Mutating a minibinder against glycine cleavage system H protein

The target was the glycine cleavage system H protein from Burkholderiales.

Target sequence: MTLKYTRDHQWVRQDGEDLATVGITEHGQDVLGEIVSVELPPVGKHLDQGEIAGSVESIKAAVDVSMPIAGVIVEVNEALLAKSELANRAPMEAGWLFRLRISDPRQLAALLDEPAYRQFSAEN

Starting binder: SFLEGYSEEFQRFFRKYRDIFLFWFLNGPSPDSPYSPEEQEEFREALYEGARNPEFKESSRRMLRELRELLARLQ

Computed backbone of the complex, before any changes:
Amino acid sequence: MTLKYTRDHQWVRQDGEDLATVGITEHGQDVLGEIVSVELPPVGKHLDQGEIAGSVESIKAAVDVSMPIAGVIVEVNEALLAKSELANRAPMEAGWLFRLRISDPRQLAALLDEPAYRQFSAEN
Amino acid sequence: SFLEGYSEEFQRFFRKYRDIFLFWFLNGPSPDSPYSPEEQEEFREALYEGARNPEFKESSRRMLRELRELLARLQ
Repeated sequence: MTLKYTRDHQWVRQDGEDLATVGITEHGQDVLGEIVSVELPPVGKHLDQGEIAGSVESIKAAVDVSMPIAGVIVEVNEALLAKSELANRAPMEAGWLFRLRISDPRQLAALLDEPAYRQFSAEN
Repeated sequence: SFLEGYSEEFQRFFRKYRDIFLFWFLNGPSPDSPYSPEEQEEFREALYEGARNPEFKESSRRMLRELRELLARLQ
């Protein structure tokens, strides 16, 4: 199981040969604060790396959720749409955002590993 | 009034929690805040409960957008 990170405080977990799950990191939810609203992409849509997939809004900030890697959206977290606090309370578990079919595995390989992300987030 | 056009649930929430809502808007939650941990937890739970209601959620997003626009004009 491969776990990667972005500089936008997203985690990306490969859950199979060509499937990935995306969420926000523990540090990301801490920086954002209490999340009041989440918008997620339509299932079946193809999005390129960096394209806006959705949004997360807290009292402090509203941020776009960009695609960490290109893919076709295969599932969104309906529980999160109903209970946005899951992204704060369990960001790496029940608080996941969406799942995608990976279009280009090289994009996943190029993301930050855990040590690199830890160093980045400690400095920011 | 200032809150006319917002959902009734959001109006009640904002009237009760105005100061801590605005403090968190400007600063985020903070251990250095003037609000006790108990006050902050009460606010957090009320916010999460309200956010489960679609009309409240839309009202909160609208308020935050307007506050961000106001803050941008003042800078």

All structures and effects on binding described here were computed, not measured.

The first mutant combined Arg44 to Lys with Leu47 to His and ranked worse than the starting design, which remained the incumbent. In the binder's second helix, Arg44 had formed a salt bridge with target Glu34, while Leu47 rested against target Val36 and Ile59. The mutant could not be placed reliably on the target. Lysine keeps the charge, whereas histidine puts a polar ring against hydrophobic side chains, but their effects could not be separated.

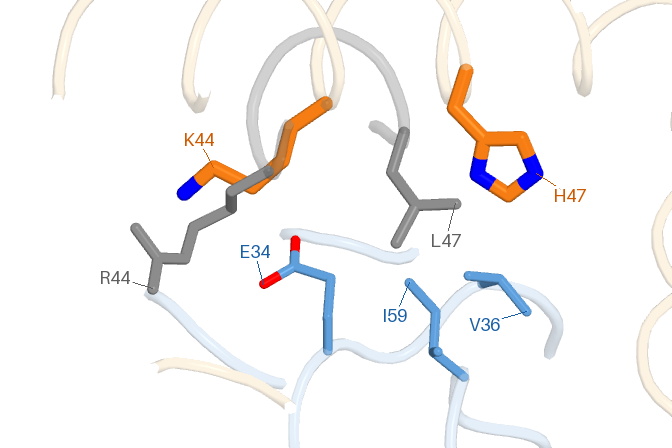
Arg44 to Lys and Leu47 to His near target Glu34, Val36 and Ile59, with old side chains gray, new ones orange and target residues blue. Each close-up shows one of several predicted models, with close polar atoms joined by dashes; the text follows the consensus of the predictions, so the two can differ.

Phe21 to Met with Arg52 to Lys was predicted to be severely damaging. Phe21, in the first helix, had touched target Ile59, and Arg52, in the second, had paired with target Glu85. Both mutations preserve the general chemistry, yet no convincing complex emerged, so shape or reach may have mattered.

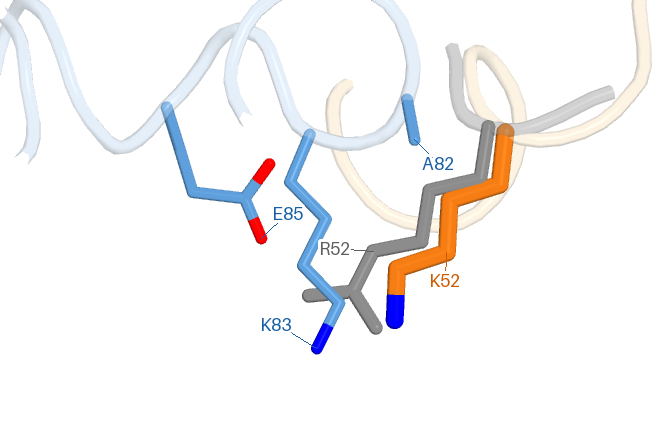
Arg52 to Lys, overlaid on the incumbent's pose, near target Lys83 and Glu85.

Leu47 to Ala together with Arg52 to Leu ranked far worse, with an uncertain binding mode. Alanine offers little to cover target Val36 and Ile59, and leucine cannot form a salt bridge with target Glu85. Either loss could have been responsible.

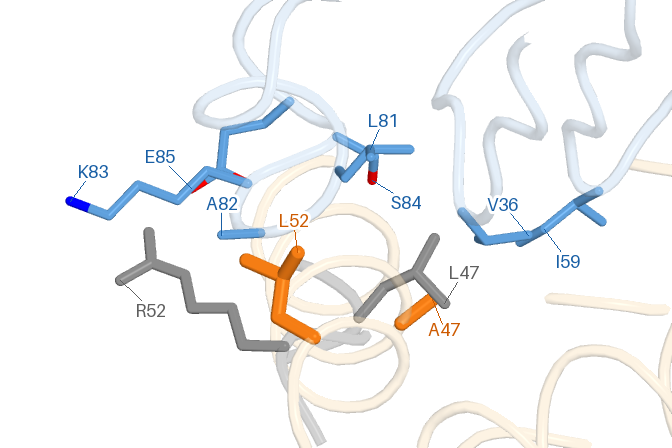
Leu47 to Ala and Arg52 to Leu, overlaid on the incumbent's pose, near target Val36, Ile59 and Glu85.

Arg68 to Phe made the design much less likely to bind, by the model. From the third helix, the arginine had made a salt bridge to target Glu57, a hydrogen bond to the backbone of target Ser58 and a contact with target Ala61. Phenylalanine can supply neither polar interaction, which probably explains why no dependable pose was found.

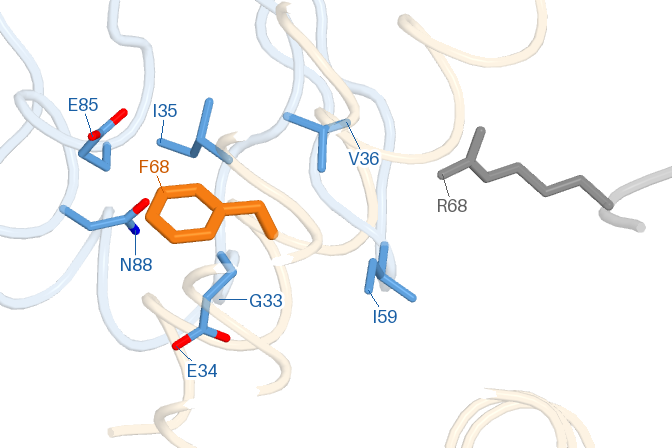
Arg68 to Phe, overlaid on the incumbent's pose, with target Glu34, Val36 and Ile59 drawn.

Phe25 to Tyr was predicted to be strongly deleterious. This first-helix residue had only grazed target Ile59, yet adding one hydroxyl left the placement of the binder in doubt. So faint a contact did not explain so large an effect.

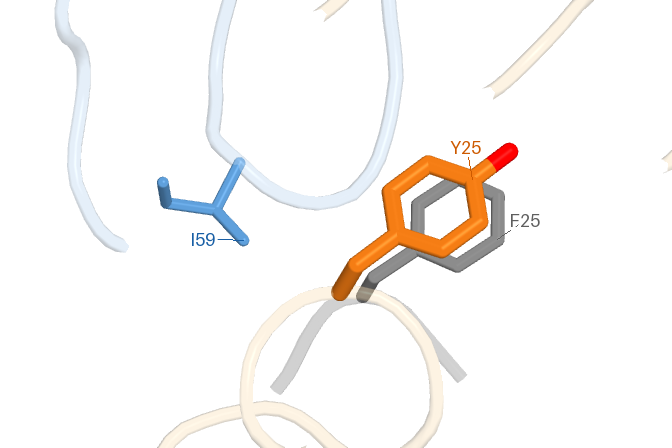
Phe25 to Tyr beside target Ile59.

Phe25 to Glu with Leu47 to Phe was far inferior by the score, and gave no trustworthy pose. A charge near target Ile59 may have been unwelcome, or the larger ring at binder position 47 may have fitted poorly against target Val36 and Ile59.

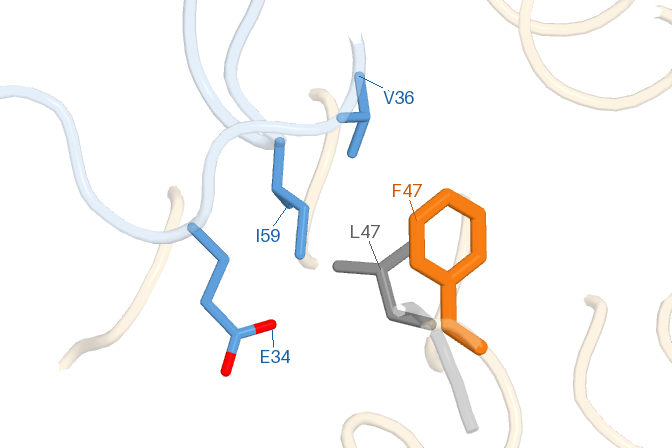
Leu47 to Phe near target Glu34, Val36 and Ile59.

Asn27 to Asp paired with Ala51 to Thr ranked much worse, leaving the complex unresolved. Asn27, in the first helix, had no consistent partner, while Ala51, in the second, lay against target Val36. Extra negative charge might disfavor this acidic target, and threonine suits helices less than alanine, but neither explanation was tested alone.

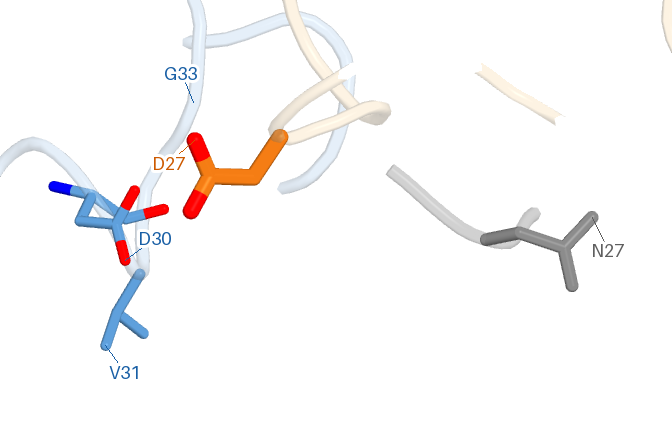
Asn27 to Asp, overlaid on the incumbent's pose, near target Asp30, Val31 and Gly33.

Phe21 to Tyr with Phe25 to Ile was predicted to be damaging. Both phenylalanines had been near target Ile59, and the mutant had no well-defined position on the target. Their particular shapes may have supported this contact or the binder's own fold.

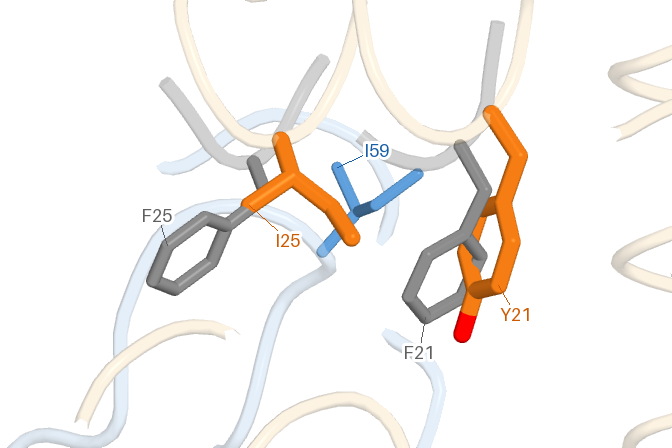
Phe21 to Tyr and Phe25 to Ile beside target Ile59.

Arg61 to Ile was predicted to be highly advantageous and became the incumbent. In the third helix, the arginine had lain against target Ser37 and Glu57 and formed salt bridges with target Glu39 and Glu57. Isoleucine kept the packing without the bridges. Elsewhere, binder Tyr48 gained packing against target Asn88, and binder Phe21 lost touch with target Ile59. A compact side chain may have fitted these target strands better than a long, flexible one.

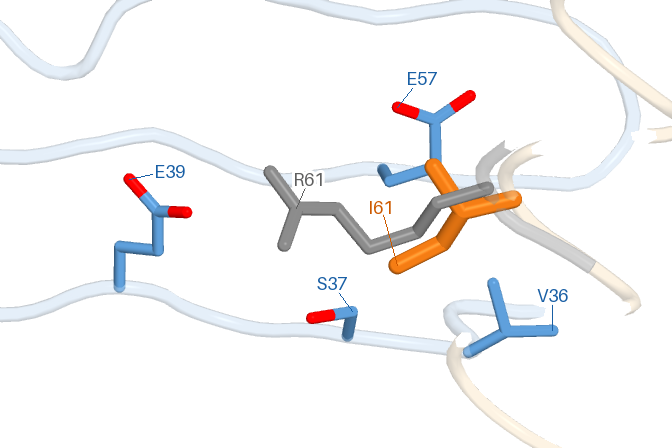
Arg61 to Ile near target Ser37, Glu39 and Glu57.

Arg52 to Trp with Leu64 to Val ranked far below the new incumbent, and no reliable pose remained. Arg52 had bridged to target Glu85, despite lying against the similarly charged target Lys83. Leu64, in the third helix, had covered target Ile59. Losing the bridge, shortening the hydrophobic side chain, or both could account for the result.

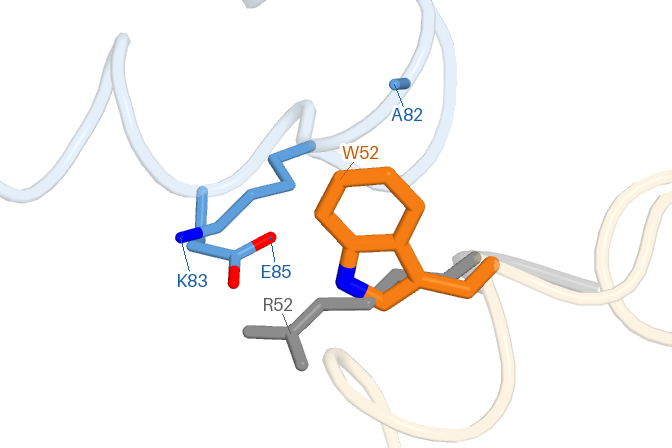
Arg52 to Trp, overlaid on the incumbent's pose, near target Lys83 and Glu85.

Asn27 to Pro was predicted to be very deleterious, with the binder's placement uncertain. The asparagine had made no lasting target contact, so the cause was probably structural: proline lacks a backbone amide hydrogen and may have distorted the first helix.

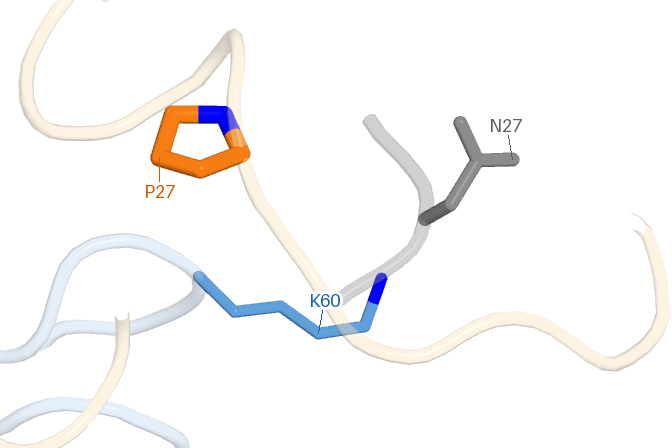
Asn27 to Pro, overlaid on the incumbent's pose, with target Lys60.

Ala51 to Leu was superior by the score and was carried forward. Like alanine, leucine touched target Val36, but it presumably covered more of that hydrophobic side chain. Binder Tyr48 gained a hydrogen bond to the backbone of target Ile35, binder Leu64 reached target Val36, and binder Arg68 settled against target Glu57. The losses included binder Leu47's contact with target Val36 and the salt bridge from binder Glu45 to target Arg89.

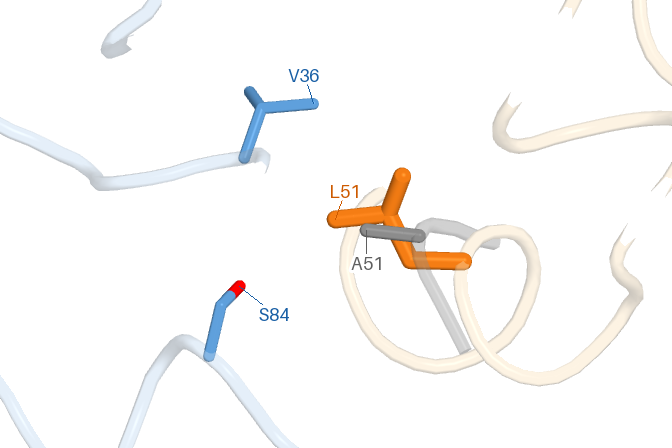
Ala51 to Leu near target Val36 and Ser84.

Arg68 to Gln ranked far worse and produced no credible pose. By now the arginine had hydrogen bonds to the backbone of both target Ser58 and Ala61, alongside its salt bridge with target Glu57. Glutamine can donate hydrogen bonds but is shorter and uncharged. Together with the phenylalanine result, this suggested that arginine's charge and reach mattered.

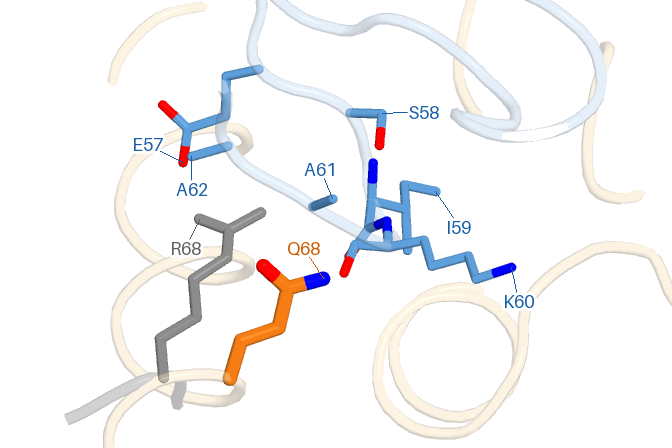
Arg68 to Gln, overlaid on the incumbent's pose, near target Glu57, Ser58 and Ala61.

Ser60 to Leu with Leu71 to Lys, both in the third helix, was predicted to be beneficial, and this mutant took over as incumbent. Serine had scarcely reached target Val36, whereas leucine packed against it. Binder position 71 had no stable contact before or after. Binder Phe21 regained target Ile59 and binder Leu47 regained target Val36, although binder Phe43 and Leu64, respectively, lost those same partners. Better hydrophobic coverage was a plausible cause, but the lysine could also have contributed.

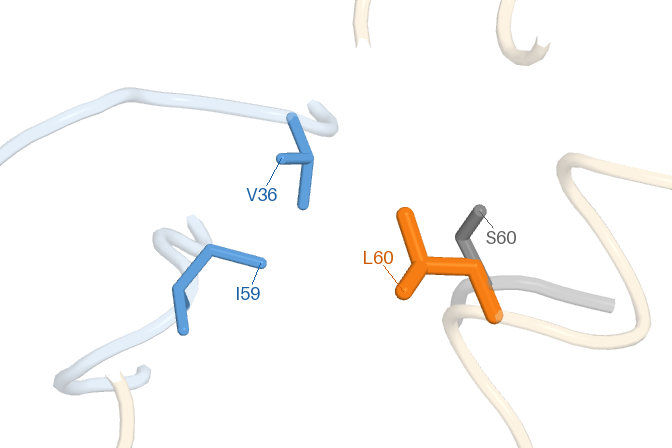
Ser60 to Leu near target Val36 and Ile59.

Arg12 to Glu with Trp24 to Arg, both in the first helix, made binding more likely, by the model, and both were kept. Tryptophan had leaned on target Glu34 and Ile59, and arginine traded that packing for a salt bridge with Glu34. Binder Tyr48 lost a hydrogen bond to the same glutamate. Binder position 12 stayed out of steady contact. The new charge pair offered the readiest explanation, though it was not isolated.

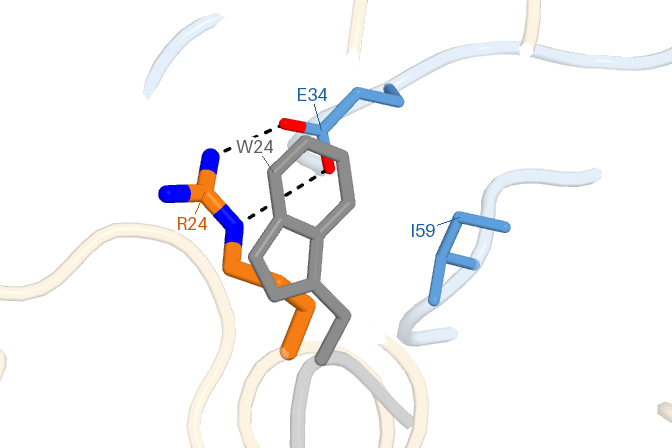
Trp24 to Arg near target Glu34 and Ile59.

Arg65 to Phe was predicted to be neutral and was not adopted. This third-helix arginine had formed a salt bridge with target Glu57, while phenylalanine found no regular partner. The bridge appeared dispensable, perhaps because binder Arg68 also engaged that glutamate.

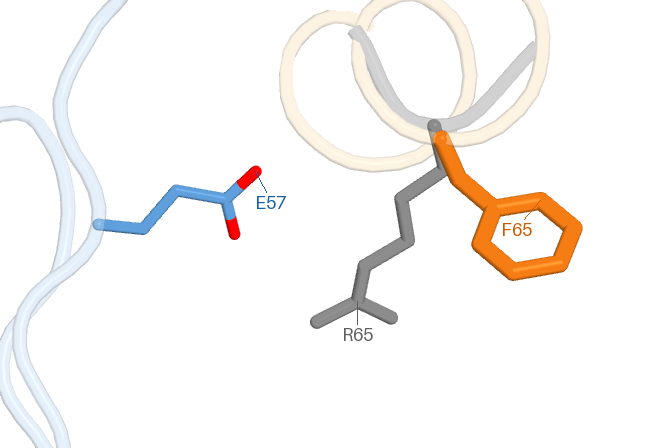
Arg65 to Phe beside target Glu57.

Arg24 to Glu with Tyr48 to Arg was inferior by the score. Binder position 24 gave up its salt bridge with target Glu34 and touched target Ile59 instead. In the second helix, Tyr48 had packed against target Glu34 and Glu85, with hydrogen bonds to target Asn88 and the backbone of target Ile35. Arginine bridged to Glu34 and still touched Glu85, but lost both hydrogen bonds. Removing the ring or placing an acid near Glu34 may have outweighed the new bridge.

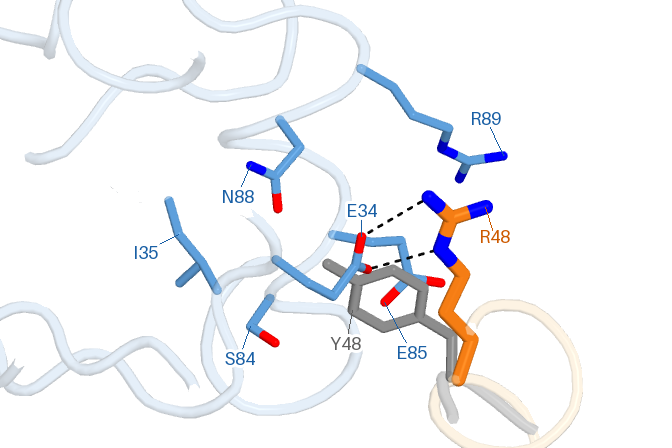
Tyr48 to Arg near target Glu34, Ile35, Glu85 and Asn88.

Tyr48 to Phe was predicted to be tolerated, ranking about level with the incumbent, which stayed. The ring still lay against target Glu34 and Glu85, though both hydrogen bonds vanished and binder Leu47 lost contact with target Val36. The hydroxyl therefore seemed to add little.

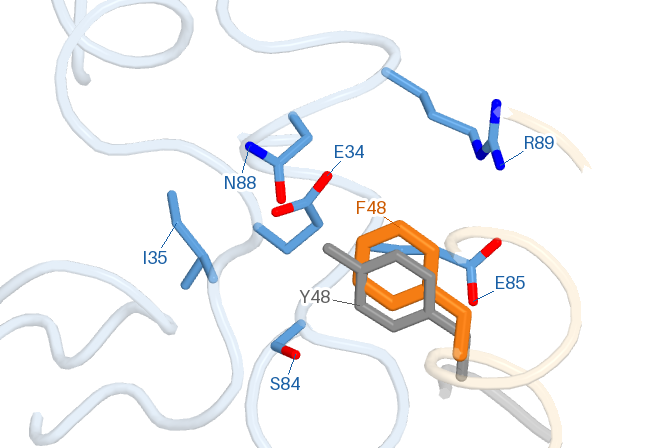
Tyr48 to Phe near target Glu34, Ile35, Glu85 and Asn88.

Phe43 to Trp with Ile61 to Gln ranked about the same as the incumbent and was not retained. In the second helix, Phe43 had only brushed target Glu34, whereas tryptophan hydrogen-bonded to it and packed against it and target Ile59. Glutamine replaced isoleucine's packing on target Glu57 with hydrogen bonds to target Ser37 and Glu57. Binder Tyr48 gained contact with target Arg89 but lost its bond to the backbone of target Ile35. The added hydrogen bonds brought no net gain, possibly because they merely replaced bonds to water.

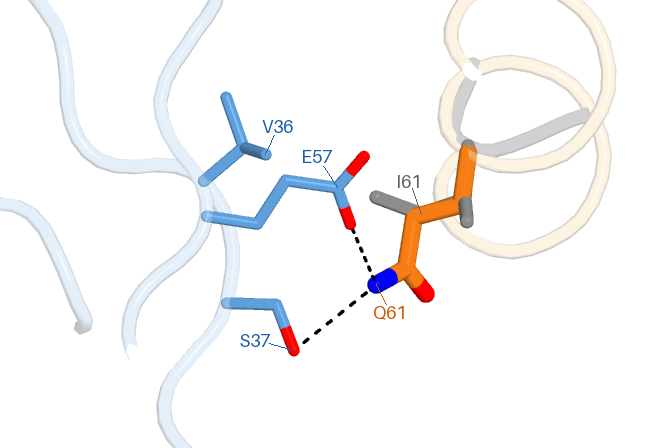
Ile61 to Gln near target Val36, Ser37 and Glu57.

The best design carried Arg12 to Glu, Trp24 to Arg, Ala51 to Leu, Ser60 to Leu, Arg61 to Ile and Leu71 to Lys. It ranked far better than the start, and its interface was predicted with confidence.

Final binder: SFLEGYSEEFQEFFRKYRDIFLFRFLNGPSPDSPYSPEEQEEFREALYEGLRNPEFKESLIRMLRELRELKARLQ

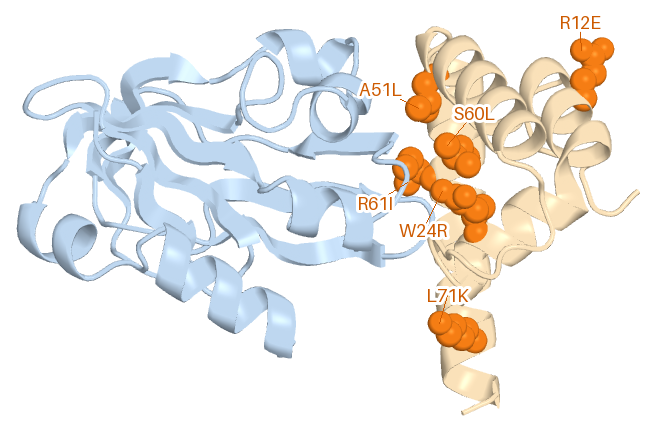
The final complex, with the target pale blue, the binder pale orange and side chains that differ from the start as orange spheres.

Overall, the predictions favored hydrophobic cover for target Val36 and Ile59, supplied by binder leucines 47, 51, 60 and 64 and phenylalanines 21 and 25. Around this patch, they favored positive charge facing the target's acids: binder Arg24 and Arg44 at target Glu34, and especially binder Arg68 at target Glu57 and the neighboring backbone. Several of these preferences rested only on paired mutations.

Not every salt bridge was useful in the model. Binder Arg65 was replaceable, and binder position 61 did much better with isoleucine than arginine, while glutamine was tolerated there alongside Trp43. Binder position 48 accepted either tyrosine or phenylalanine against target Glu34 and Glu85. The predictions argued against replacing binder Arg68, adding a hydroxyl to Phe25 or putting proline at position 27. They also suggested caution with binder Leu47 and Arg52, since every mutant that altered either ranked worse, although always with a second mutation present.